Researcher: The target is a CpXC domain-containing protein: MIPFENTWPYERIGQDVYVTSCPFCHAANVLLPLKLKDLSELREGVKKLLVFPCCRNKETLVDADQDYLLAGRPLRRYGKE

The starting antibody Fv, numbered sequentially along each chain, is: VH: QVQLQESGPGLVKPSETLSLTCTVSGFPISGRHWHWVRQAPGKGLEWLGVILSRGDTYYNTPFTSRLTISVDTSKNQFSLKLSSVTAADTAVYYCARFFSNDGDHWGQGTLVTVSS VL: EIVLTQSPDFQSVTPKEKVTITCRASQSVEWLLHWYQQKPDQSPKLLIKHVSRLESGIPSRFSGSGSGTDFTLTINSLEAEDAATYYCQQQFSPPPTFGQGTKLEIK

Structure prediction before any mutation:
Amino acid sequence: MIPFENTWPYERIGQDVYVTSCPFCHAANVLLPLKLKDLSELREGVKKLLVFPCCRNKETLVDADQDYLLAGRPLRRYGKE
Amino acid sequence: QVQLQESGPGLVKPSETLSLTCTVSGFPISGRHWHWVRQAPGKGLEWLGVILSRGDTYYNTPFTSRLTISVDTSKNQFSLKLSSVTAADTAVYYCARFFSNDGDHWGQGTLVTVSS
Amino acid sequence: EIVLTQSPDFQSVTPKEKVTITCRASQSVEWLLHWYQQKPDQSPKLLIKHVSRLESGIPSRFSGSGSGTDFTLTINSLEAEDAATYYCQQQFSPPPTFGQGTKLEIK
Repeated sequence: MIPFENTWPYERIGQDVYVTSCPFCHAANVLLPLKLKDLSELREGVKKLLVFPCCRNKETLVDADQDYLLAGRPLRRYGKE
Repeated sequence: QVQLQESGPGLVKPSETLSLTCTVSGFPISGRHWHWVRQAPGKGLEWLGVILSRGDTYYNTPFTSRLTISVDTSKNQFSLKLSSVTAADTAVYYCARFFSNDGDHWGQGTLVTVSS
Repeated sequence: EIVLTQSPDFQSVTPKEKVTITCRASQSVEWLLHWYQQKPDQSPKLLIKHVSRLESGIPSRFSGSGSGTDFTLTINSLEAEDAATYYCQQQFSPPPTFGQGTKLEIK
């Protein structure tokens, strides 16, 4: 089971995958080194290492659905606190 | 074209359980996240909870003891049950799909009145 | 939980005027701030996602700006069909929350 805190919203534009905000460095509109086929492989249980090009932080993706990328650890832990 | 439609009783007695179903058409319900939001008459929008693509649920803090969200993939439906209702639970209830690559989708809304 | 506070709560406006609605978050929501329009007896309709990105089919007179804690929805030449209640929403920190709403009416 994947907690909601381990989810991050993404957008598809053609074959490209974007995040509006990087969960690590907060950069806007980051093009990820992922394609639609990578999302399909994630849904089939193939884990993928994602390196964020904006900050080079790394995250292992364990799943993806139509709405979110799913990681093995919390991504929603950044706020003013 | 994706459409969401709420259904269920419009009148519920205090202390009973409010039960609603959202029927989804145009997309399979599986692999997506589904939300419930409500709006008391003349008031703002209040997020109730979500069911994630793998069946995990997250409820807004005031509702954690009373709210259940579930999915029936064979009927392409998801449901809300809110137990022990009071007049404060009178609202229009919406089912919704947020943040979608396929757009943002809301049901028409259904008024549920909690009254004796 | 993140509280979103909108200003004003209510505004009576004249067509073709510029309208500005603000949303202030109790803590940073980064870029995960969205704007909804709700007309009487209708469900909410997404106008702008991620601060400034217009949803498909939304007229270009709508725009959004801001970051972190302070956000603005602007309607650059109000049309009669824009009379509605407007809500900001954050989805950065669970639970997702909405502002209290801003009701616009036509003079």

Modeller: All structures and binding changes here are computed predictions, unconfirmed by measurement.

Researcher: Light-chain L32, in CDR-L1, rests against target W8. Claim: the L32Q variant binds better than the parent sequence. Agree or disagree?

Modeller: Disagree; it is predicted to bind worse. No reliable complex emerges, but a polar amide probably suits the tryptophan ring less well than leucine does.

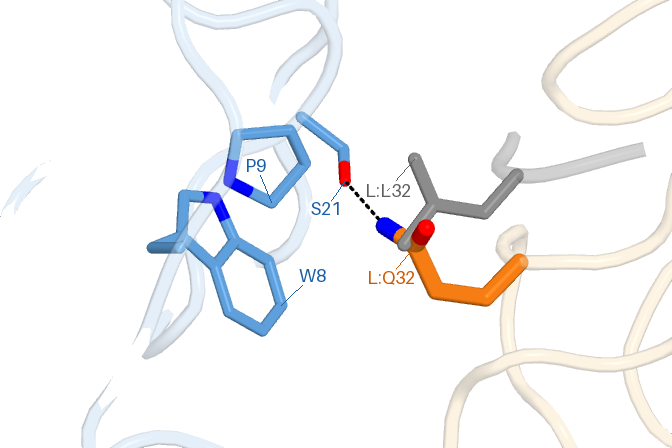
Light-chain L32Q, with the old side chain gray, the new one orange, and target W8, P9 and S21 blue. The close-ups each come from a single predicted structure, whose polar contacts are dashed; the text goes by what most predictions agree on, which may be fewer bonds.

Researcher: Heavy-chain R97, in CDR-H3, forms a salt bridge with target D67. What happens with R97N?

Modeller: Predicted binding is roughly unchanged, so R97 stays. Asparagine hydrogen-bonds to the same aspartate, suggesting that a neutral donor suffices.

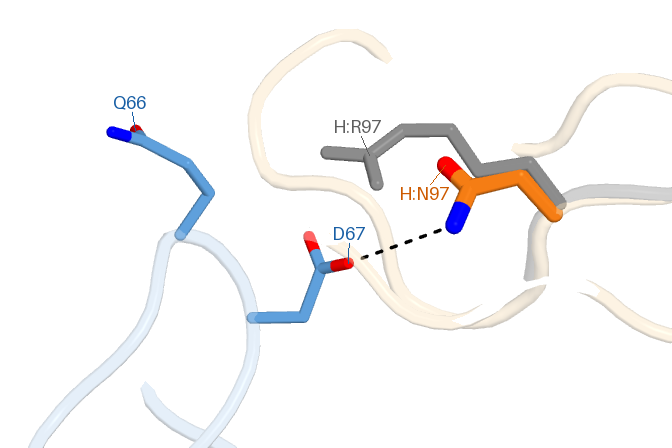
Heavy-chain R97N beside target Q66 and D67.

Researcher: Heavy-chain G31, in CDR-H1, shares a backbone hydrogen bond with target Q66. Heavy-chain N101, in CDR-H3, hydrogen-bonds to the target backbone at Y10, R12 and Q66. What does G31E+N101I do to affinity?

Modeller: It lowers predicted affinity, and the binding arrangement is uncertain. Isoleucine cannot make asparagine's side-chain hydrogen bonds, and replacing glycine may strain its loop, but either substitution could be responsible.

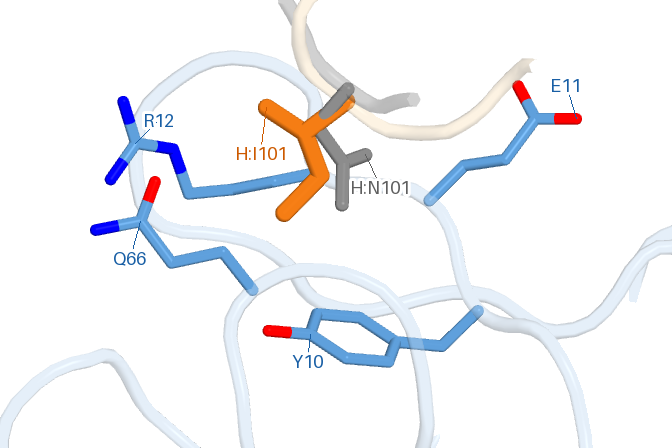
Heavy-chain N101I beside target Y10, E11, R12 and Q66.

Researcher: Heavy-chain F99, in CDR-H3, lies against target Y68. Claim: F99G binds better than the parent sequence. Agree or disagree?

Modeller: Agree, it is predicted to bind better and becomes the parent sequence. Glycine makes no lasting target contact, but neighbouring heavy-chain S100 gains a hydrogen bond to the backbone of target Y10. Removing the ring may let the loop settle more comfortably.

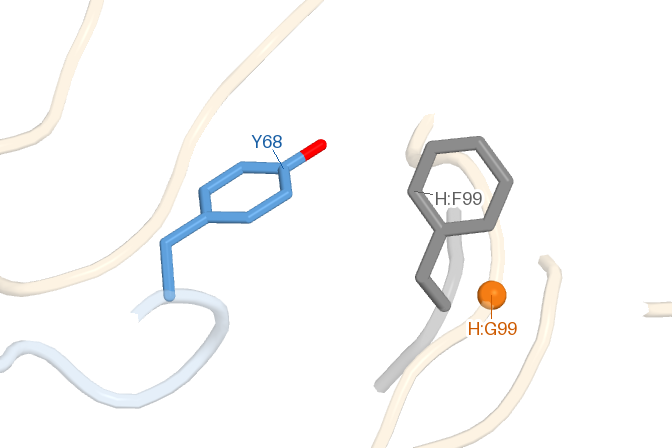
Heavy-chain F99G beside target Y68.

Researcher: Light-chain Q27, in CDR-L1, only grazes target Y78 and G79. What happens with Q27L?

Modeller: Nothing really; modelled binding is similar, and Q27 stays. Leucine just brushes target G79, and light-chain H50 gains a hydrogen bond to target E11. Position 27 seems too peripheral to matter much.

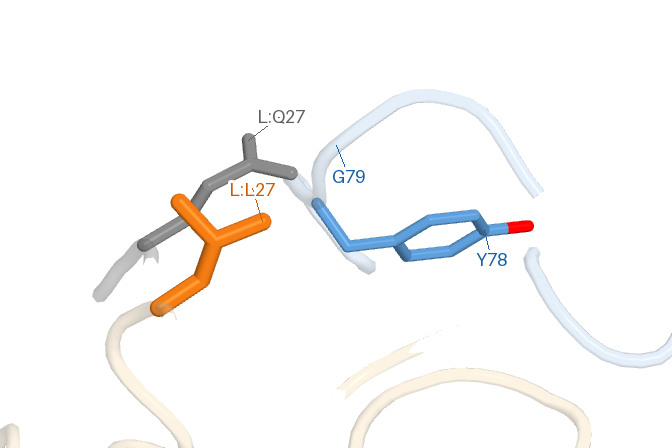
Light-chain Q27L beside target Y78 and G79.

Researcher: Heavy-chain H33, in CDR-H1, hydrogen-bonds to target D65, touches Y68 and makes a backbone hydrogen bond to D67. What does H33R do to affinity?

Modeller: Predicted affinity holds steady, so H33 remains. Arginine forms a salt bridge with target D65 and still touches Y68. Heavy-chain Y58 gains hydrogen bonds while heavy-chain S53 and D56 lose theirs, so the changes may cancel.

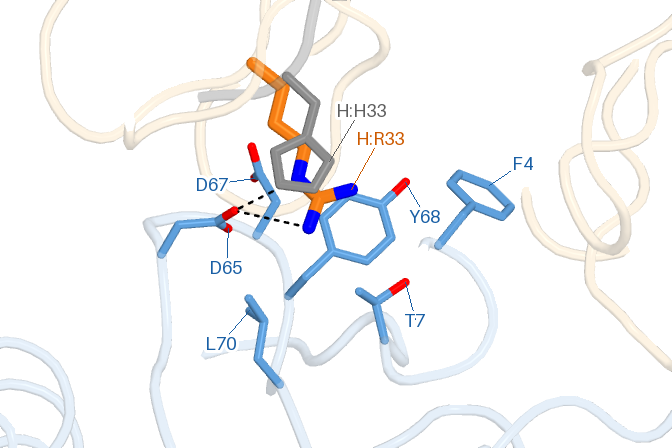
Heavy-chain H33R beside target D65, D67 and Y68.

Researcher: Its neighbour, heavy-chain R32, leans on target Q66. Claim: R32L binds better than the parent sequence. Agree or disagree?

Modeller: Disagree; binding is expected to weaken. The variant cannot be placed reliably, so contacts offer no explanation. Perhaps this spot prefers a long side chain with a polar tip.

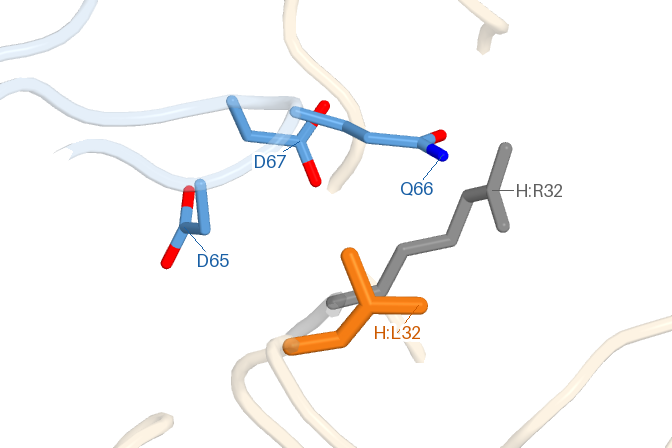
Heavy-chain R32L beside target D65, Q66 and D67.

Researcher: Heavy-chain S100, in CDR-H3, has that hydrogen bond to the backbone of target Y10. What happens if we go with S100I?

Modeller: Predicted binding improves greatly, and S100I joins the parent sequence. Isoleucine nestles against target P9, E11, D67 and Y68, while its backbone hydrogen-bonds to D67. Filling this space probably outweighs losing serine's bond, heavy-chain H33's backbone bond and light-chain L32's contact with target W8. Even charged residues offer carbon atoms for hydrophobic packing.

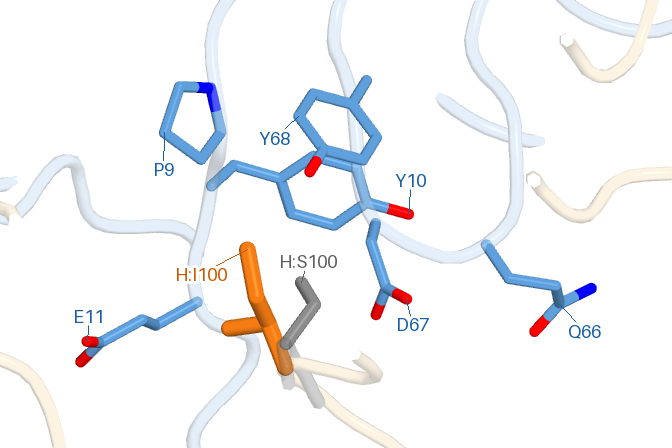
Heavy-chain S100I among target P9, Y10, E11, D67 and Y68.

Researcher: In CDR-L1, light-chain E30 hydrogen-bonds to target S21 and H26, and light-chain W31 sits against target T20 and S21. What does E30L+W31L do to affinity?

Modeller: It raises predicted affinity, and both substitutions carry forward. Light-chain L30 meets target W8, S21 and H26, light-chain L31 meets target T20 and A28, and light-chain L32 regains target W8. This patch seems to suit medium-sized hydrophobic side chains, though neither substitution can be credited alone.

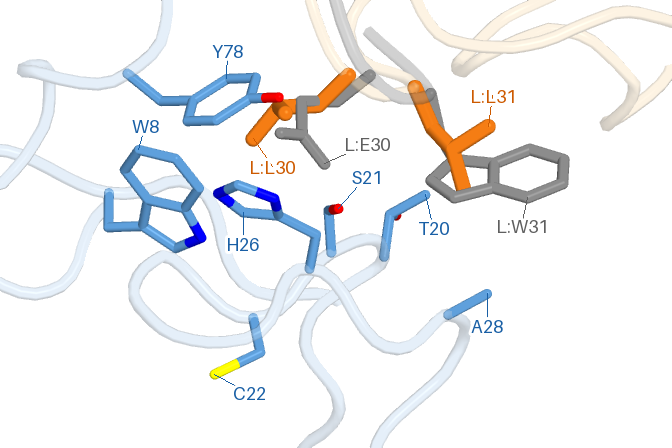
Light-chain E30L+W31L beside target W8, T20, S21, H26 and A28.

Researcher: Light-chain P94, in CDR-L3, touches target F4 and E5. Claim: P94F binds better than the parent sequence. Agree or disagree?

Modeller: Disagree; computed binding is worse. Phenylalanine keeps only target F4, while heavy-chain L52 and D56 lose packing against target P3 and I2. The bulkier ring may displace the target's N-terminal stretch, or the loop may need proline's rigidity.

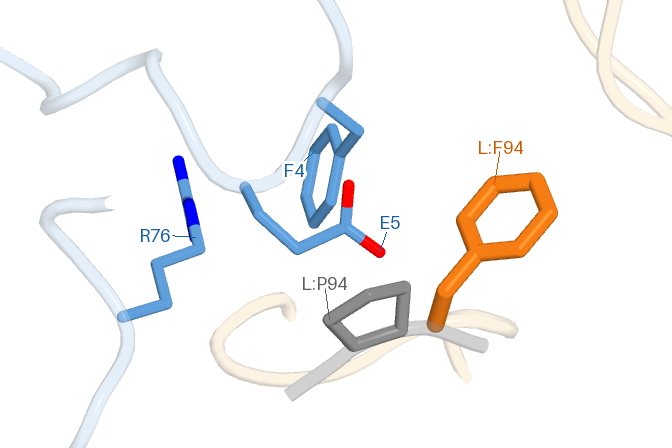
Light-chain P94F beside target F4, E5 and R76.

Researcher: Heavy-chain R54, in CDR-H2, forms a salt bridge with target D63 and touches I2 and L70. Light-chain S93, in CDR-L3, has no persistent target contact. What happens with heavy-chain R54F + light-chain S93T?

Modeller: Predicted binding gets weaker. Phenylalanine lies against target T7, D63, A64, D65 and L70, while threonine stays uninvolved. The lost salt bridge is a plausible cause, but this trial does not separate the substitutions.

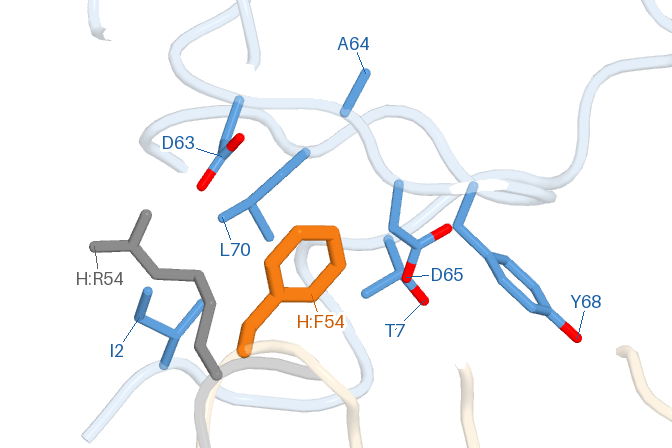
Heavy-chain R54F beside target I2, T7, D63 and L70.

Researcher: Heavy-chain Y58, in CDR-H2, presses against target F4. What does Y58V do to affinity?

Modeller: Nothing meaningful in the prediction, so Y58 stays. Valine hardly reaches target F4, and heavy-chain R54 and D56 lose some contacts. The contacts do not explain why this is tolerated.

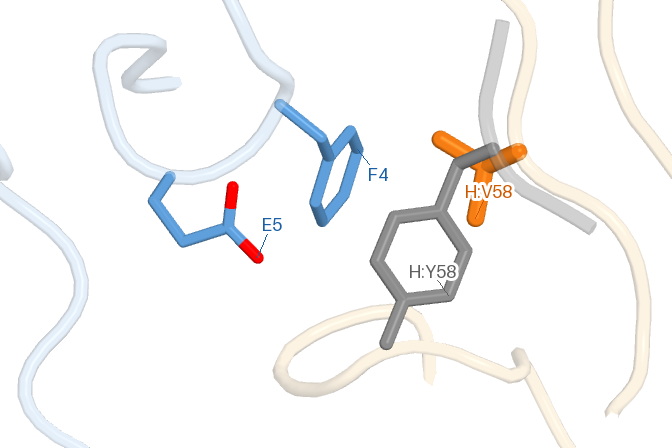
Heavy-chain Y58V beside target F4 and E5.

Researcher: Heavy-chain N101 now hydrogen-bonds to target D67 as well as the backbone of Y10, R12 and Q66. Light-chain P94 still touches target F4 and E5. Claim: heavy-chain N101S + light-chain P94L binds better than the parent sequence. Agree or disagree?

Modeller: Disagree; it is predicted to bind worse. Serine keeps only the bond to target R12, leucine touches only target F4, and heavy-chain L52 loses target P3 and F4. The thinner hydrogen-bond network, the disturbed packing or both could be responsible.

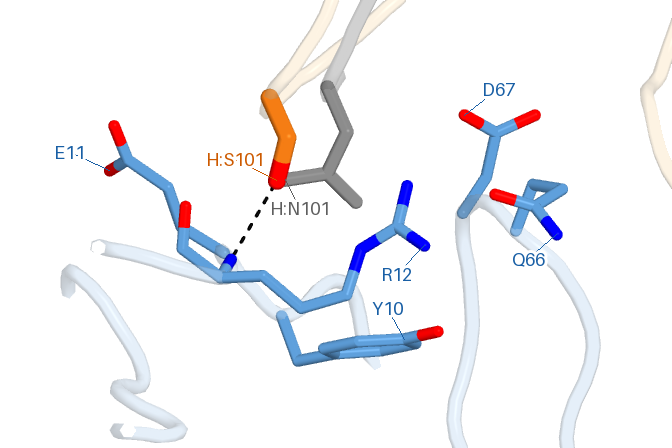
Heavy-chain N101S beside target Y10, R12, Q66 and D67.

Researcher: Heavy-chain R32 still rests on target Q66. What happens with R32K?

Modeller: Expected binding is roughly unchanged, and R32 stays. Lysine keeps that contact, although heavy-chain N101 loses a hydrogen bond to target D67. Given the leucine result, length or positive charge probably matters here.

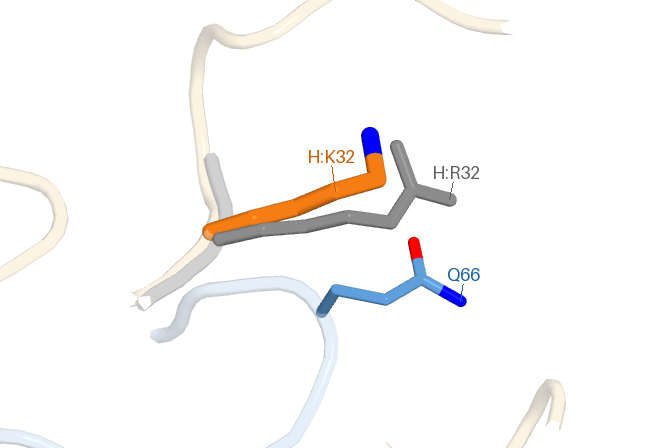
Heavy-chain R32K beside target Q66.

Researcher: Heavy-chain R54 pairs with target D63 and touches I2 and L70. What does R54W alone do to affinity?

Modeller: It lowers predicted affinity. Tryptophan contacts target I2, T7 and L70 and hydrogen-bonds to the I2 backbone, which heavy-chain D56 releases. Both aromatic replacements forfeit the salt bridge and disturb neighbours, and their packing apparently cannot compensate.

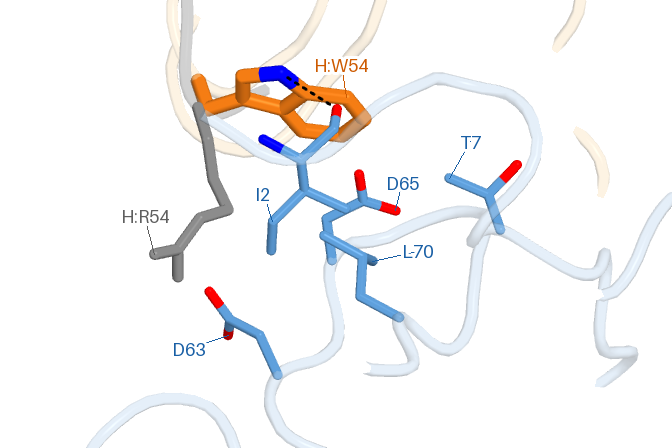
Heavy-chain R54W beside target I2, T7, D63 and L70.

Researcher: Heavy-chain I100 sits against target P9, E11 and D67, with a backbone hydrogen bond to D67. Claim: I100P binds better than the parent sequence. Agree or disagree?

Modeller: Disagree; predicted binding is about equal, so I100 remains. Proline loses that bond but touches target P9, Y10 and D67, and the light chain gains contacts with target N29, R76 and R77. Nonpolar filling seems to matter more than exact shape.

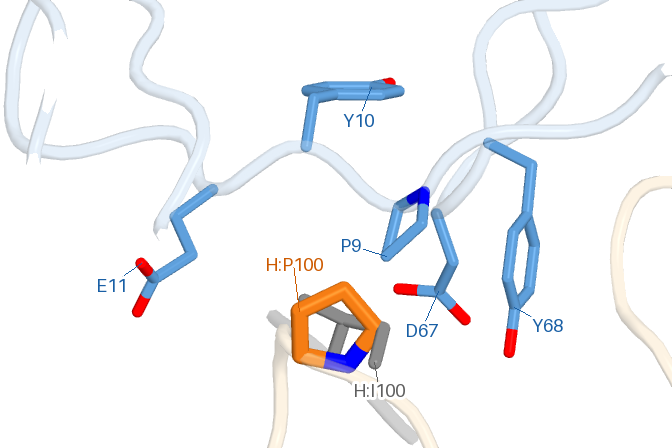
Heavy-chain I100P beside target P9, Y10, E11 and D67.

Researcher: Which design is best overall?

Modeller: The one with heavy-chain F99G+S100I and light-chain E30L+W31L. It has a confidently modelled interface and is predicted to bind far better than the start: VH: QVQLQESGPGLVKPSETLSLTCTVSGFPISGRHWHWVRQAPGKGLEWLGVILSRGDTYYNTPFTSRLTISVDTSKNQFSLKLSSVTAADTAVYYCARFGINDGDHWGQGTLVTVSS VL: EIVLTQSPDFQSVTPKEKVTITCRASQSVLLLLHWYQQKPDQSPKLLIKHVSRLESGIPSRFSGSGSGTDFTLTINSLEAEDAATYYCQQQFSPPPTFGQGTKLEIK

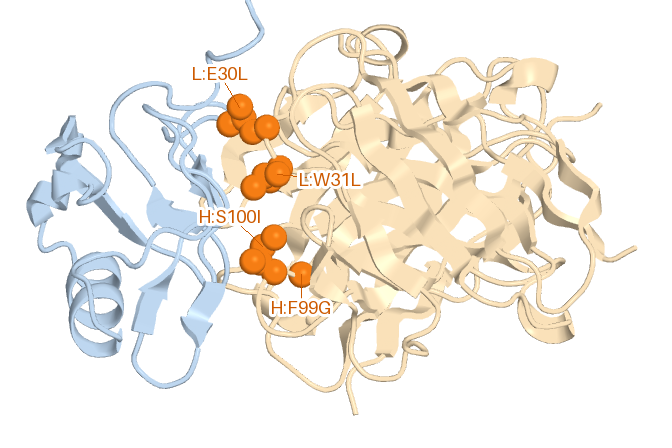
The final complex, with the target pale blue, the binder pale orange and side chains that differ from the start as orange spheres.

Researcher: What does this target want from a binder?

Modeller: In CDR-H3, the predictions favor glycine at heavy-chain 99 and a nonpolar residue, isoleucine or proline, at 100 against target P9 and D67. They favor leucines at light-chain 30 and 31, judged as a pair, and at 32, covering the target around W8 and T20.

They also favor keeping heavy-chain R54 opposite target D63, arginine or lysine at heavy-chain 32 against target Q66, and compact light-chain P94 against target F4. Heavy-chain N101 looks worth keeping for its hydrogen bonds to the target backbone, although it only changes alongside other substitutions.

They argue against aromatic rings at heavy-chain 54 or light-chain 94, leucine at heavy-chain 32 and glutamine at light-chain 32.